Biochemist: The surface this minibinder covers on lipopolysaccharide cholinephosphotransferase, from the FCB group, is mostly helices and loops, with charged side chains among aromatic and aliphatic ones.

The target sequence, possibly one domain of the protein, is: MISFDIKRVQERLLKMAKEIASILEDHDIPYQIAFGTLLGAVRHKGFIPWDDDFDFFLFDDSYEKAMEVLQKNISQNMFLENEKTEAHFFHGWARIKDTQSDCQYDLYPQDKSYLHHGLCVDLFRIKKMHGKDFADFRFNEAMNYIKRRKKLGLISDEEFITRQKKFEECFEKDKTNSTKEILAYPFDIGKQYPEDVFPLKKYKFEDTTFFGPQNADNILAMRYGDYRKLPPESERHPHYSQVIFKENE

The starting binder, with 63 residues and two helices, is: SYEEQLEIVAELNEAASDRLQEINALGKGSYEEFMEKRRKVLRIFYALRQLREFIEKQAEAEK

Here is the predicted structure of the unmutated complex.
Amino acid sequence: MISFDIKRVQERLLKMAKEIASILEDHDIPYQIAFGTLLGAVRHKGFIPWDDDFDFFLFDDSYEKAMEVLQKNISQNMFLENEKTEAHFFHGWARIKDTQSDCQYDLYPQDKSYLHHGLCVDLFRIKKMHGKDFADFRFNEAMNYIKRRKKLGLISDEEFITRQKKFEECFEKDKTNSTKEILAYPFDIGKQYPEDVFPLKKYKFEDTTFFGPQNADNILAMRYGDYRKLPPESERHPHYSQVIFKENE
Amino acid sequence: SYEEQLEIVAELNEAASDRLQEINALGKGSYEEFMEKRRKVLRIFYALRQLREFIEKQAEAEK
Repeated sequence: MISFDIKRVQERLLKMAKEIASILEDHDIPYQIAFGTLLGAVRHKGFIPWDDDFDFFLFDDSYEKAMEVLQKNISQNMFLENEKTEAHFFHGWARIKDTQSDCQYDLYPQDKSYLHHGLCVDLFRIKKMHGKDFADFRFNEAMNYIKRRKKLGLISDEEFITRQKKFEECFEKDKTNSTKEILAYPFDIGKQYPEDVFPLKKYKFEDTTFFGPQNADNILAMRYGDYRKLPPESERHPHYSQVIFKENE
Repeated sequence: SYEEQLEIVAELNEAASDRLQEINALGKGSYEEFMEKRRKVLRIFYALRQLREFIEKQAEAEK
């Protein structure tokens, strides 16, 4: 039987997120809440009721310092997971894993080979660039993904070549000469405009606050459309299929 | 066998995961088109989870 208490999950994620945010703030490292976490802050003043994720964006110019201070300061119940600390690193973005829980995560089955399988807070690197550079950024992220799949034996040499050609053709069509400044991110590849992000402001989230973008309405409308409308009940599901808390075993 | 059924579900789940990650990497087209492709794959994940849970329940009931 697989069962978990979404409130218990959200409580653990919030405890982790508070510690991460406190460490970053104490070291003057900017961050913003992202994706469903930002949507939750605006629409619900906390987690979306079924949400089992917590997402931060970390800015490129302070990212390496963020990795350094988080590595030194997070509690022993958490593990900073990136290309330097995880031998089976597959995702392409950093996470902080709870070492005191164990999860089944259908979206990324390669997680089973990782050192830790607990609840996680995602730490996405958001990079400043010009619009003209966005197509190359996307191509490089796509190529890194299929290189990782090939390394794991998940695609053949022929399939790798086929996908590479598809990506080359796709991203060549998307090239522009735009000099407009953007903030690009790897997961669910997209962009934000600096004028929507800065200056950062605080958002109520459960019993605390987190920094987020100054124009969340525009960011959320661009990503989710009519984001104040809830999805159909049939789509209101957590991402994990199982969560076990080790202290309750 | 139930084991063979669960293996098929796992294979479909891996294929859905690959499709999701490819959609994320390509990010092509209008934002609405991009998000609709992602929603379709997410519906597949939810269906596969329900199917896996059903198969597991049936296997347990026969013990």

How should I read the results?

Structural biologist: The structures and binding effects are all predictions, so experiments might show something different. Each variant is built on the best design so far, the incumbent, and compared with it.

Biochemist: What happens with L26F, F34L and L42M in the binder?

Structural biologist: The variant ranks lower than the start. On helix 1, F26 keeps target F167 and trades C170 for F171, but loses the backbone hydrogen bond to R138. On helix 2, position 34 shifts from target D188 to I189, and M42 rests against L107, which leucine only grazes. Binder D18 and N24 also lose hydrogen bonds, while Q21 gains one. The polar losses may outweigh the new packing.

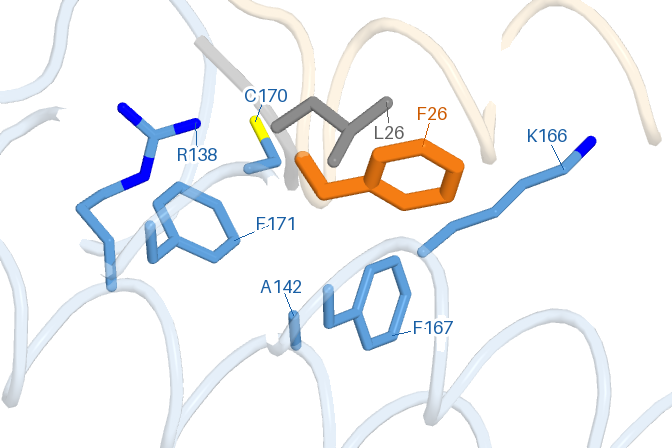
L26F near target R138, F167, C170 and F171, with the old side chain gray, the new one orange and target residues blue. Throughout, dashed lines are the polar contacts of just the one model drawn; a bond that most other predictions lack is treated as absent in the text.

Biochemist: And F45D, on helix 2?

Structural biologist: Predicted affinity falls sharply. Binder F45 lies against target D106 and L107, whereas the variant cannot be placed reliably. Aspartate probably removes nonpolar packing and brings a negative charge close to another.

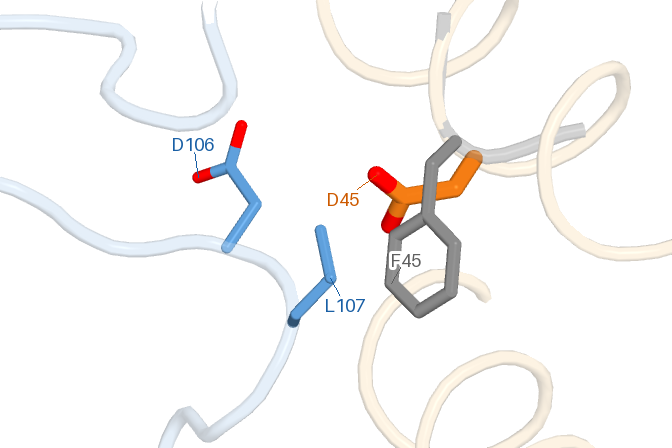
F45D beside target D106 and L107, with the variant laid onto the earlier design's pose.

Biochemist: What about K28E, Y31T and K40E?

Structural biologist: That combination is predicted to bind better and becomes the incumbent. In the binder's loop, E28 touches target C170 as lysine does. On helix 2, T31 stays against target R223 but gives up tyrosine's hydrogen bond to that backbone and its contact with M222. Position 40 has no lasting partner either way. Binder M35 gains packing with target Y224, while binder N13 loses packing with D106. A smaller residue at 31 may let the helix settle differently, but no mutation is isolated.

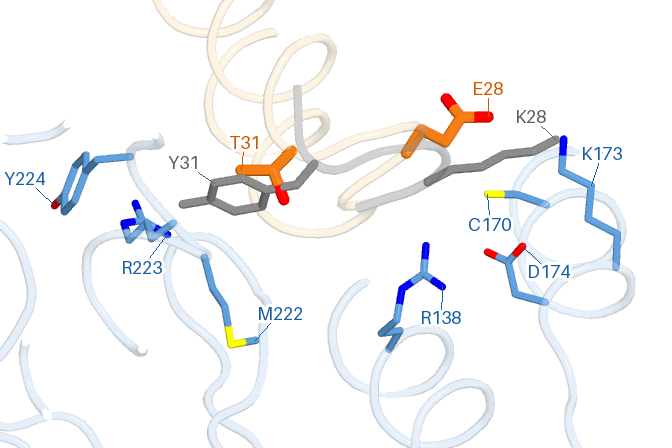
Y31T and K28E near target C170, M222, R223 and Y224.

Biochemist: How does N24H fare on helix 1?

Structural biologist: It ranks about level with the incumbent and is not kept. Asparagine hydrogen-bonds to target D188 and, backbone to backbone, to I189. Histidine loses those bonds, stays against D188 and adds packing with F187, perhaps an even exchange.

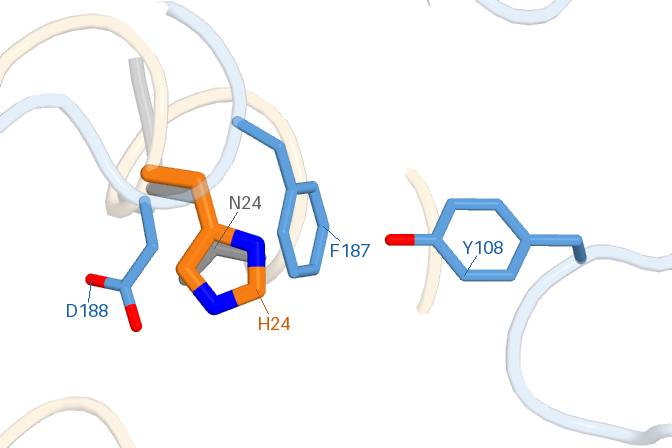
N24H beside target F187 and D188.

Biochemist: And next door, A25L?

Structural biologist: Predicted affinity rises, and this variant takes over as incumbent. Alanine reaches only target A142, while leucine also spans E141 and Y145. The larger nonpolar side chain probably covers helical surface that a methyl group leaves open.

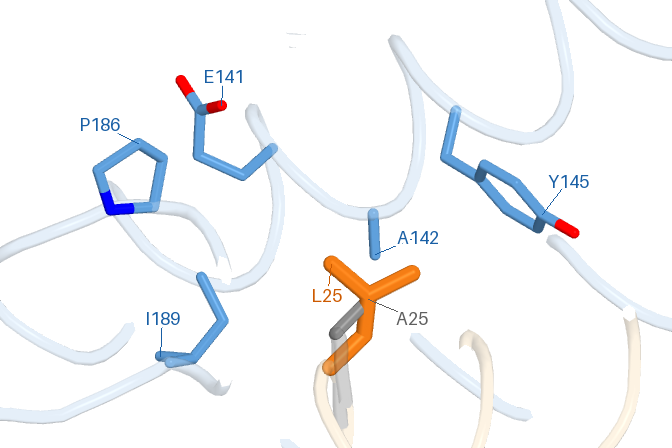
A25L near target E141, A142 and Y145.

Biochemist: What do E11Q, T31I and E60A do?

Structural biologist: They leave the ranking essentially unchanged, so the incumbent stays. Binder positions 11 and 60 make no persistent contact before or after. In the incumbent, T31 now hydrogen-bonds to the target's M222 backbone; isoleucine lacks the hydroxyl and leans on R223 instead. Binder L20 also loses touch with target L107.

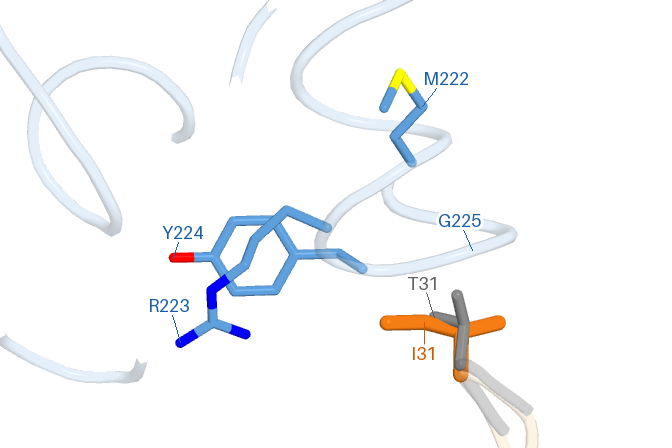
T31I near target M222, R223 and Y224.

Biochemist: Suppose E11Q and T31I come with F45I?

Structural biologist: That variant scores on a par with the incumbent and is set aside. Binder Q11 still has no stable partner, I31 trades the hydrogen bond for packing against target M222 and R223, and I45 covers target D106 and L107 as phenylalanine does.

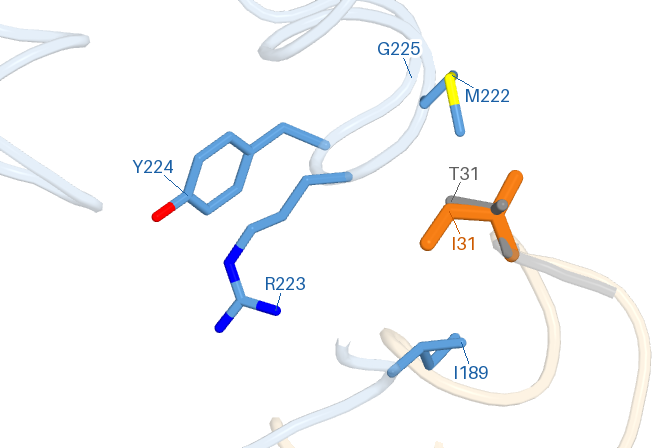
T31I with target I189, M222 and R223.

Biochemist: And T31I alone?

Structural biologist: It is computed to be neutral, so threonine stays. Contact with target R223 again replaces the hydrogen bond to M222, suggesting that either small branched side chain suits this spot.

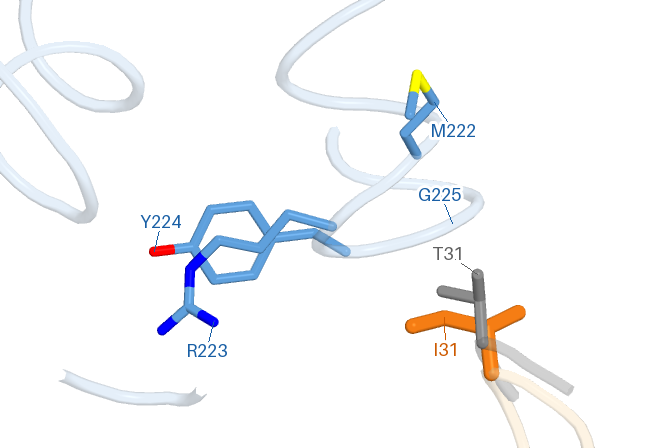
T31I beside the target stretch from M222 to G225.

Biochemist: What comes of N13D, D18E and R52L?

Structural biologist: The variant scores far below the incumbent, with no dependable bound arrangement. In the incumbent, binder N13 hydrogen-bonds to the target's D106 backbone, and binder R52 forms a salt bridge with its side chain. Binder D18 pairs with target R149 and R163 and hydrogen-bonds to Y145. Adding an acid near D106 while removing a positive partner could be costly, as could lengthening residue 18, but these effects cannot be separated.

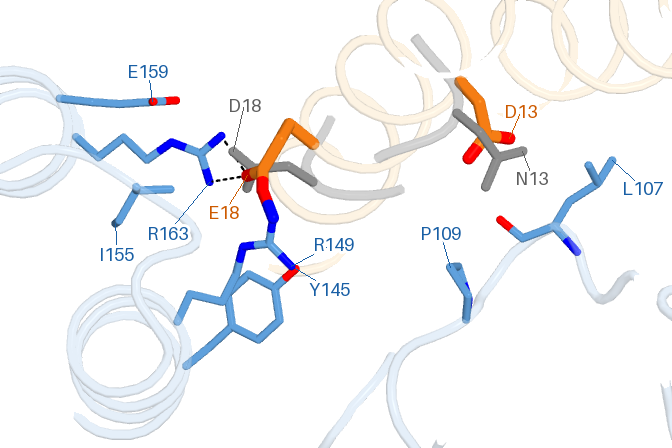
D18E and N13D near target L107, Y145, R149 and R163.

Biochemist: How about L20F, G27A and F45I?

Structural biologist: Predicted affinity holds about steady, and none is carried forward. Binder F20 meets target L107 as leucine does, and loop residue 27 only brushes target R138 either way. I45 retains target D106 but not L107. Binder R39 gains a salt bridge to target E235, without an evident net benefit.

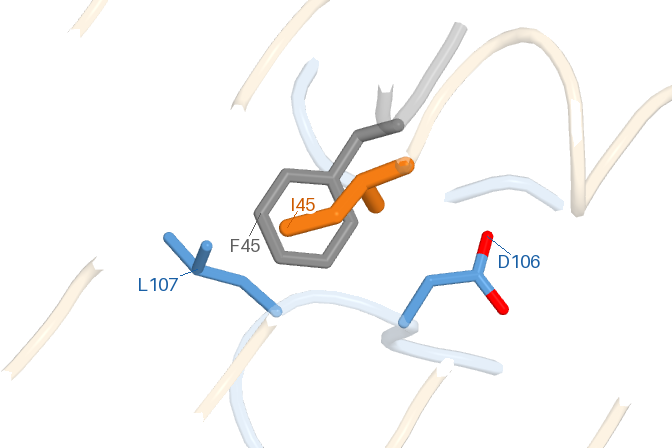
F45I next to target D106 and L107.

Biochemist: And F45I by itself?

Structural biologist: It ranks alongside the incumbent, which keeps phenylalanine. Both side chains lie against target D106 and L107, so the site appears to need nonpolar bulk more than an aromatic ring.

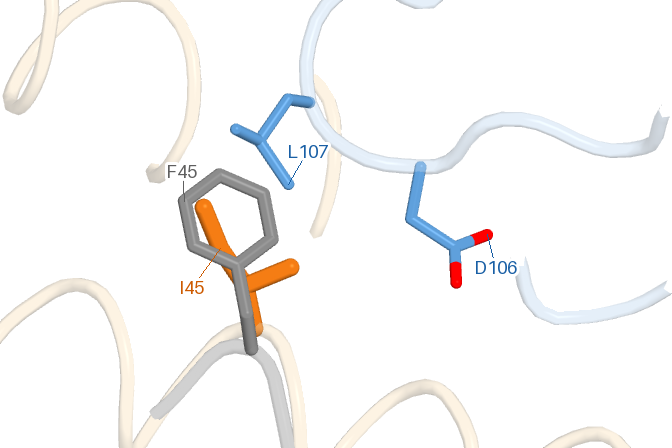
F45I with target D106 and L107.

Biochemist: What about F34D, R43Y and R52N, all on helix 2?

Structural biologist: Together they are computed to be strongly unfavorable. Position 34 has no consistent contact in either design. Y43 replaces a salt bridge to target E235 with a hydrogen bond and packing, and N52 loses the bridge to target D106. Binder N13, S17 and E28 lose contacts too, and E28 approaches the like-charged target D174. Binder R39 picks up E235, so the weakened pairing around D106 is a plausible, though unisolated, cause.

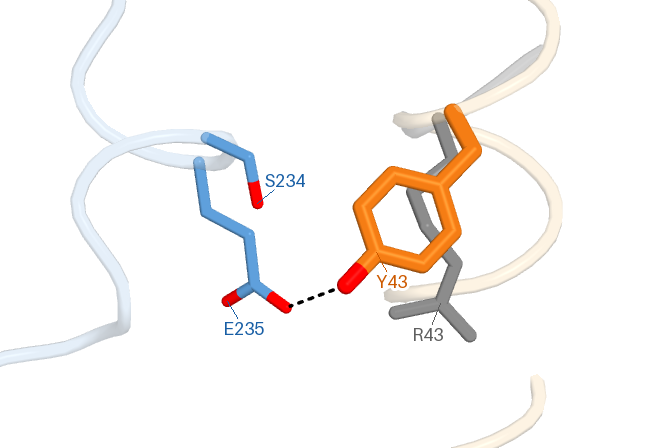
R43Y near target S234 and E235.

Biochemist: What does Q58K do?

Structural biologist: It is predicted to bind about equally well and is not adopted. Near the end of helix 2, neither residue engages the target steadily.

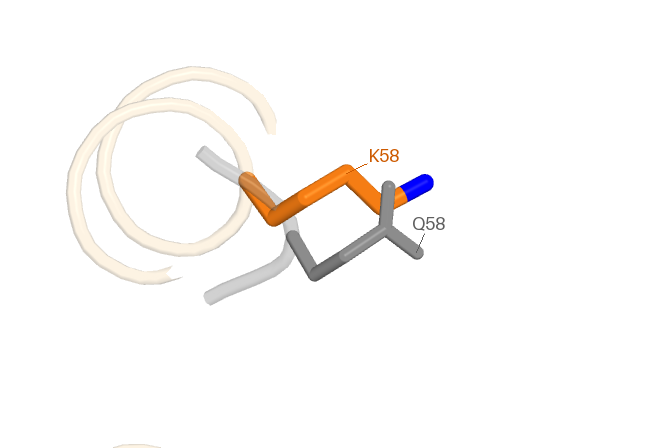
Q58K, with no target residue close enough to be drawn.

Biochemist: And D18E, L25E and R52Q?

Structural biologist: This variant is predicted to bind far worse, and its placement is too uncertain to assign contacts. Judging from the incumbent, E25 would put a charge where leucine packs, beside target E141. Q52 cannot form the salt bridge to target D106, and E18 may fit less well between target R149 and R163. Any of these could contribute.

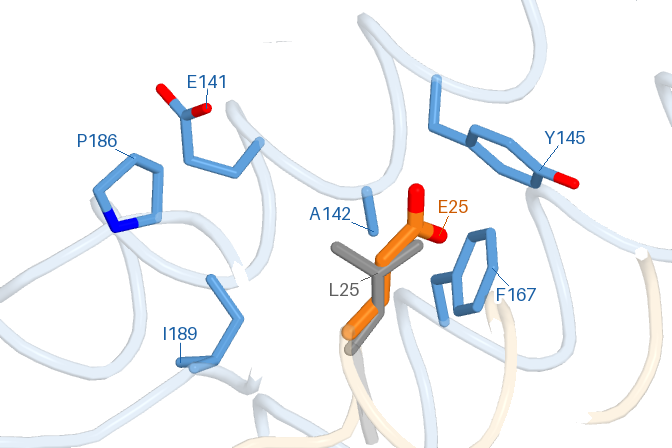
L25E near target E141, A142 and Y145, with the variant laid onto the earlier design's pose.

Biochemist: How do S17Q, N24W and F45T fare?

Structural biologist: They rank lower, so the incumbent stands. Q17 touches target L107 but loses serine's hydrogen bond to that backbone and its contact with P109. W24 stays against target D188 and adds a hydrogen bond, while T45 keeps only L107. Binder E14 loses its bond to target Q110, and binder E22 parts from R163 and F167. The bulkier residues may unseat helix 1, though T45 could also matter.

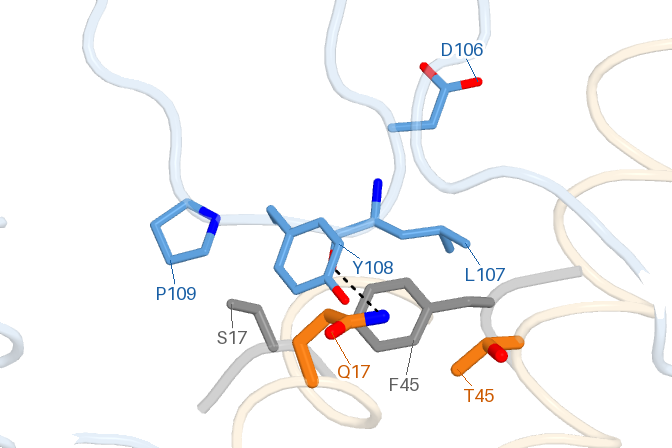
S17Q and F45T near target D106, L107 and P109.

Biochemist: Which design is best overall?

Structural biologist: The one carrying A25L, K28E, Y31T and K40E, which ranks far higher than the start and has a confidently predicted interface.

Its sequence is: SYEEQLEIVAELNEAASDRLQEINLLGEGSTEEFMEKRREVLRIFYALRQLREFIEKQAEAEK

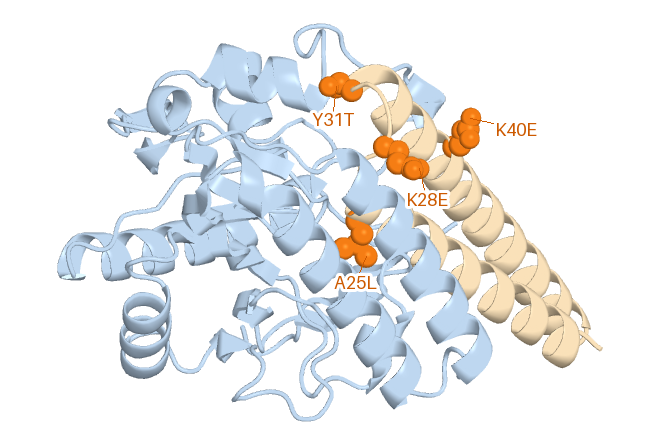
The whole final complex, target pale blue and binder pale orange, with side chains that differ from the start as orange spheres.

Biochemist: So what does this target want from a binder?

Structural biologist: The predictions favor nonpolar packing flanked by matched charges. Single mutations give the clearest lessons: leucine at binder position 25 against target E141, A142 and Y145, and phenylalanine or isoleucine, rather than aspartate, at 45 against target D106 and L107. Threonine and isoleucine serve similarly at 31.

Combined mutations more tentatively favor keeping binder N13 and S17 for hydrogen bonds to the target's loop backbone, D18 for target R149 and R163, and arginines at 43 and 52 for target E235 and D106. Every variant lacking R52 ranks far lower, though each carries other changes. The predictions argue against placing acids beside target D106 or E141, and show no gain from mutating binder positions 11, 58 and 60, which lack steady target contacts.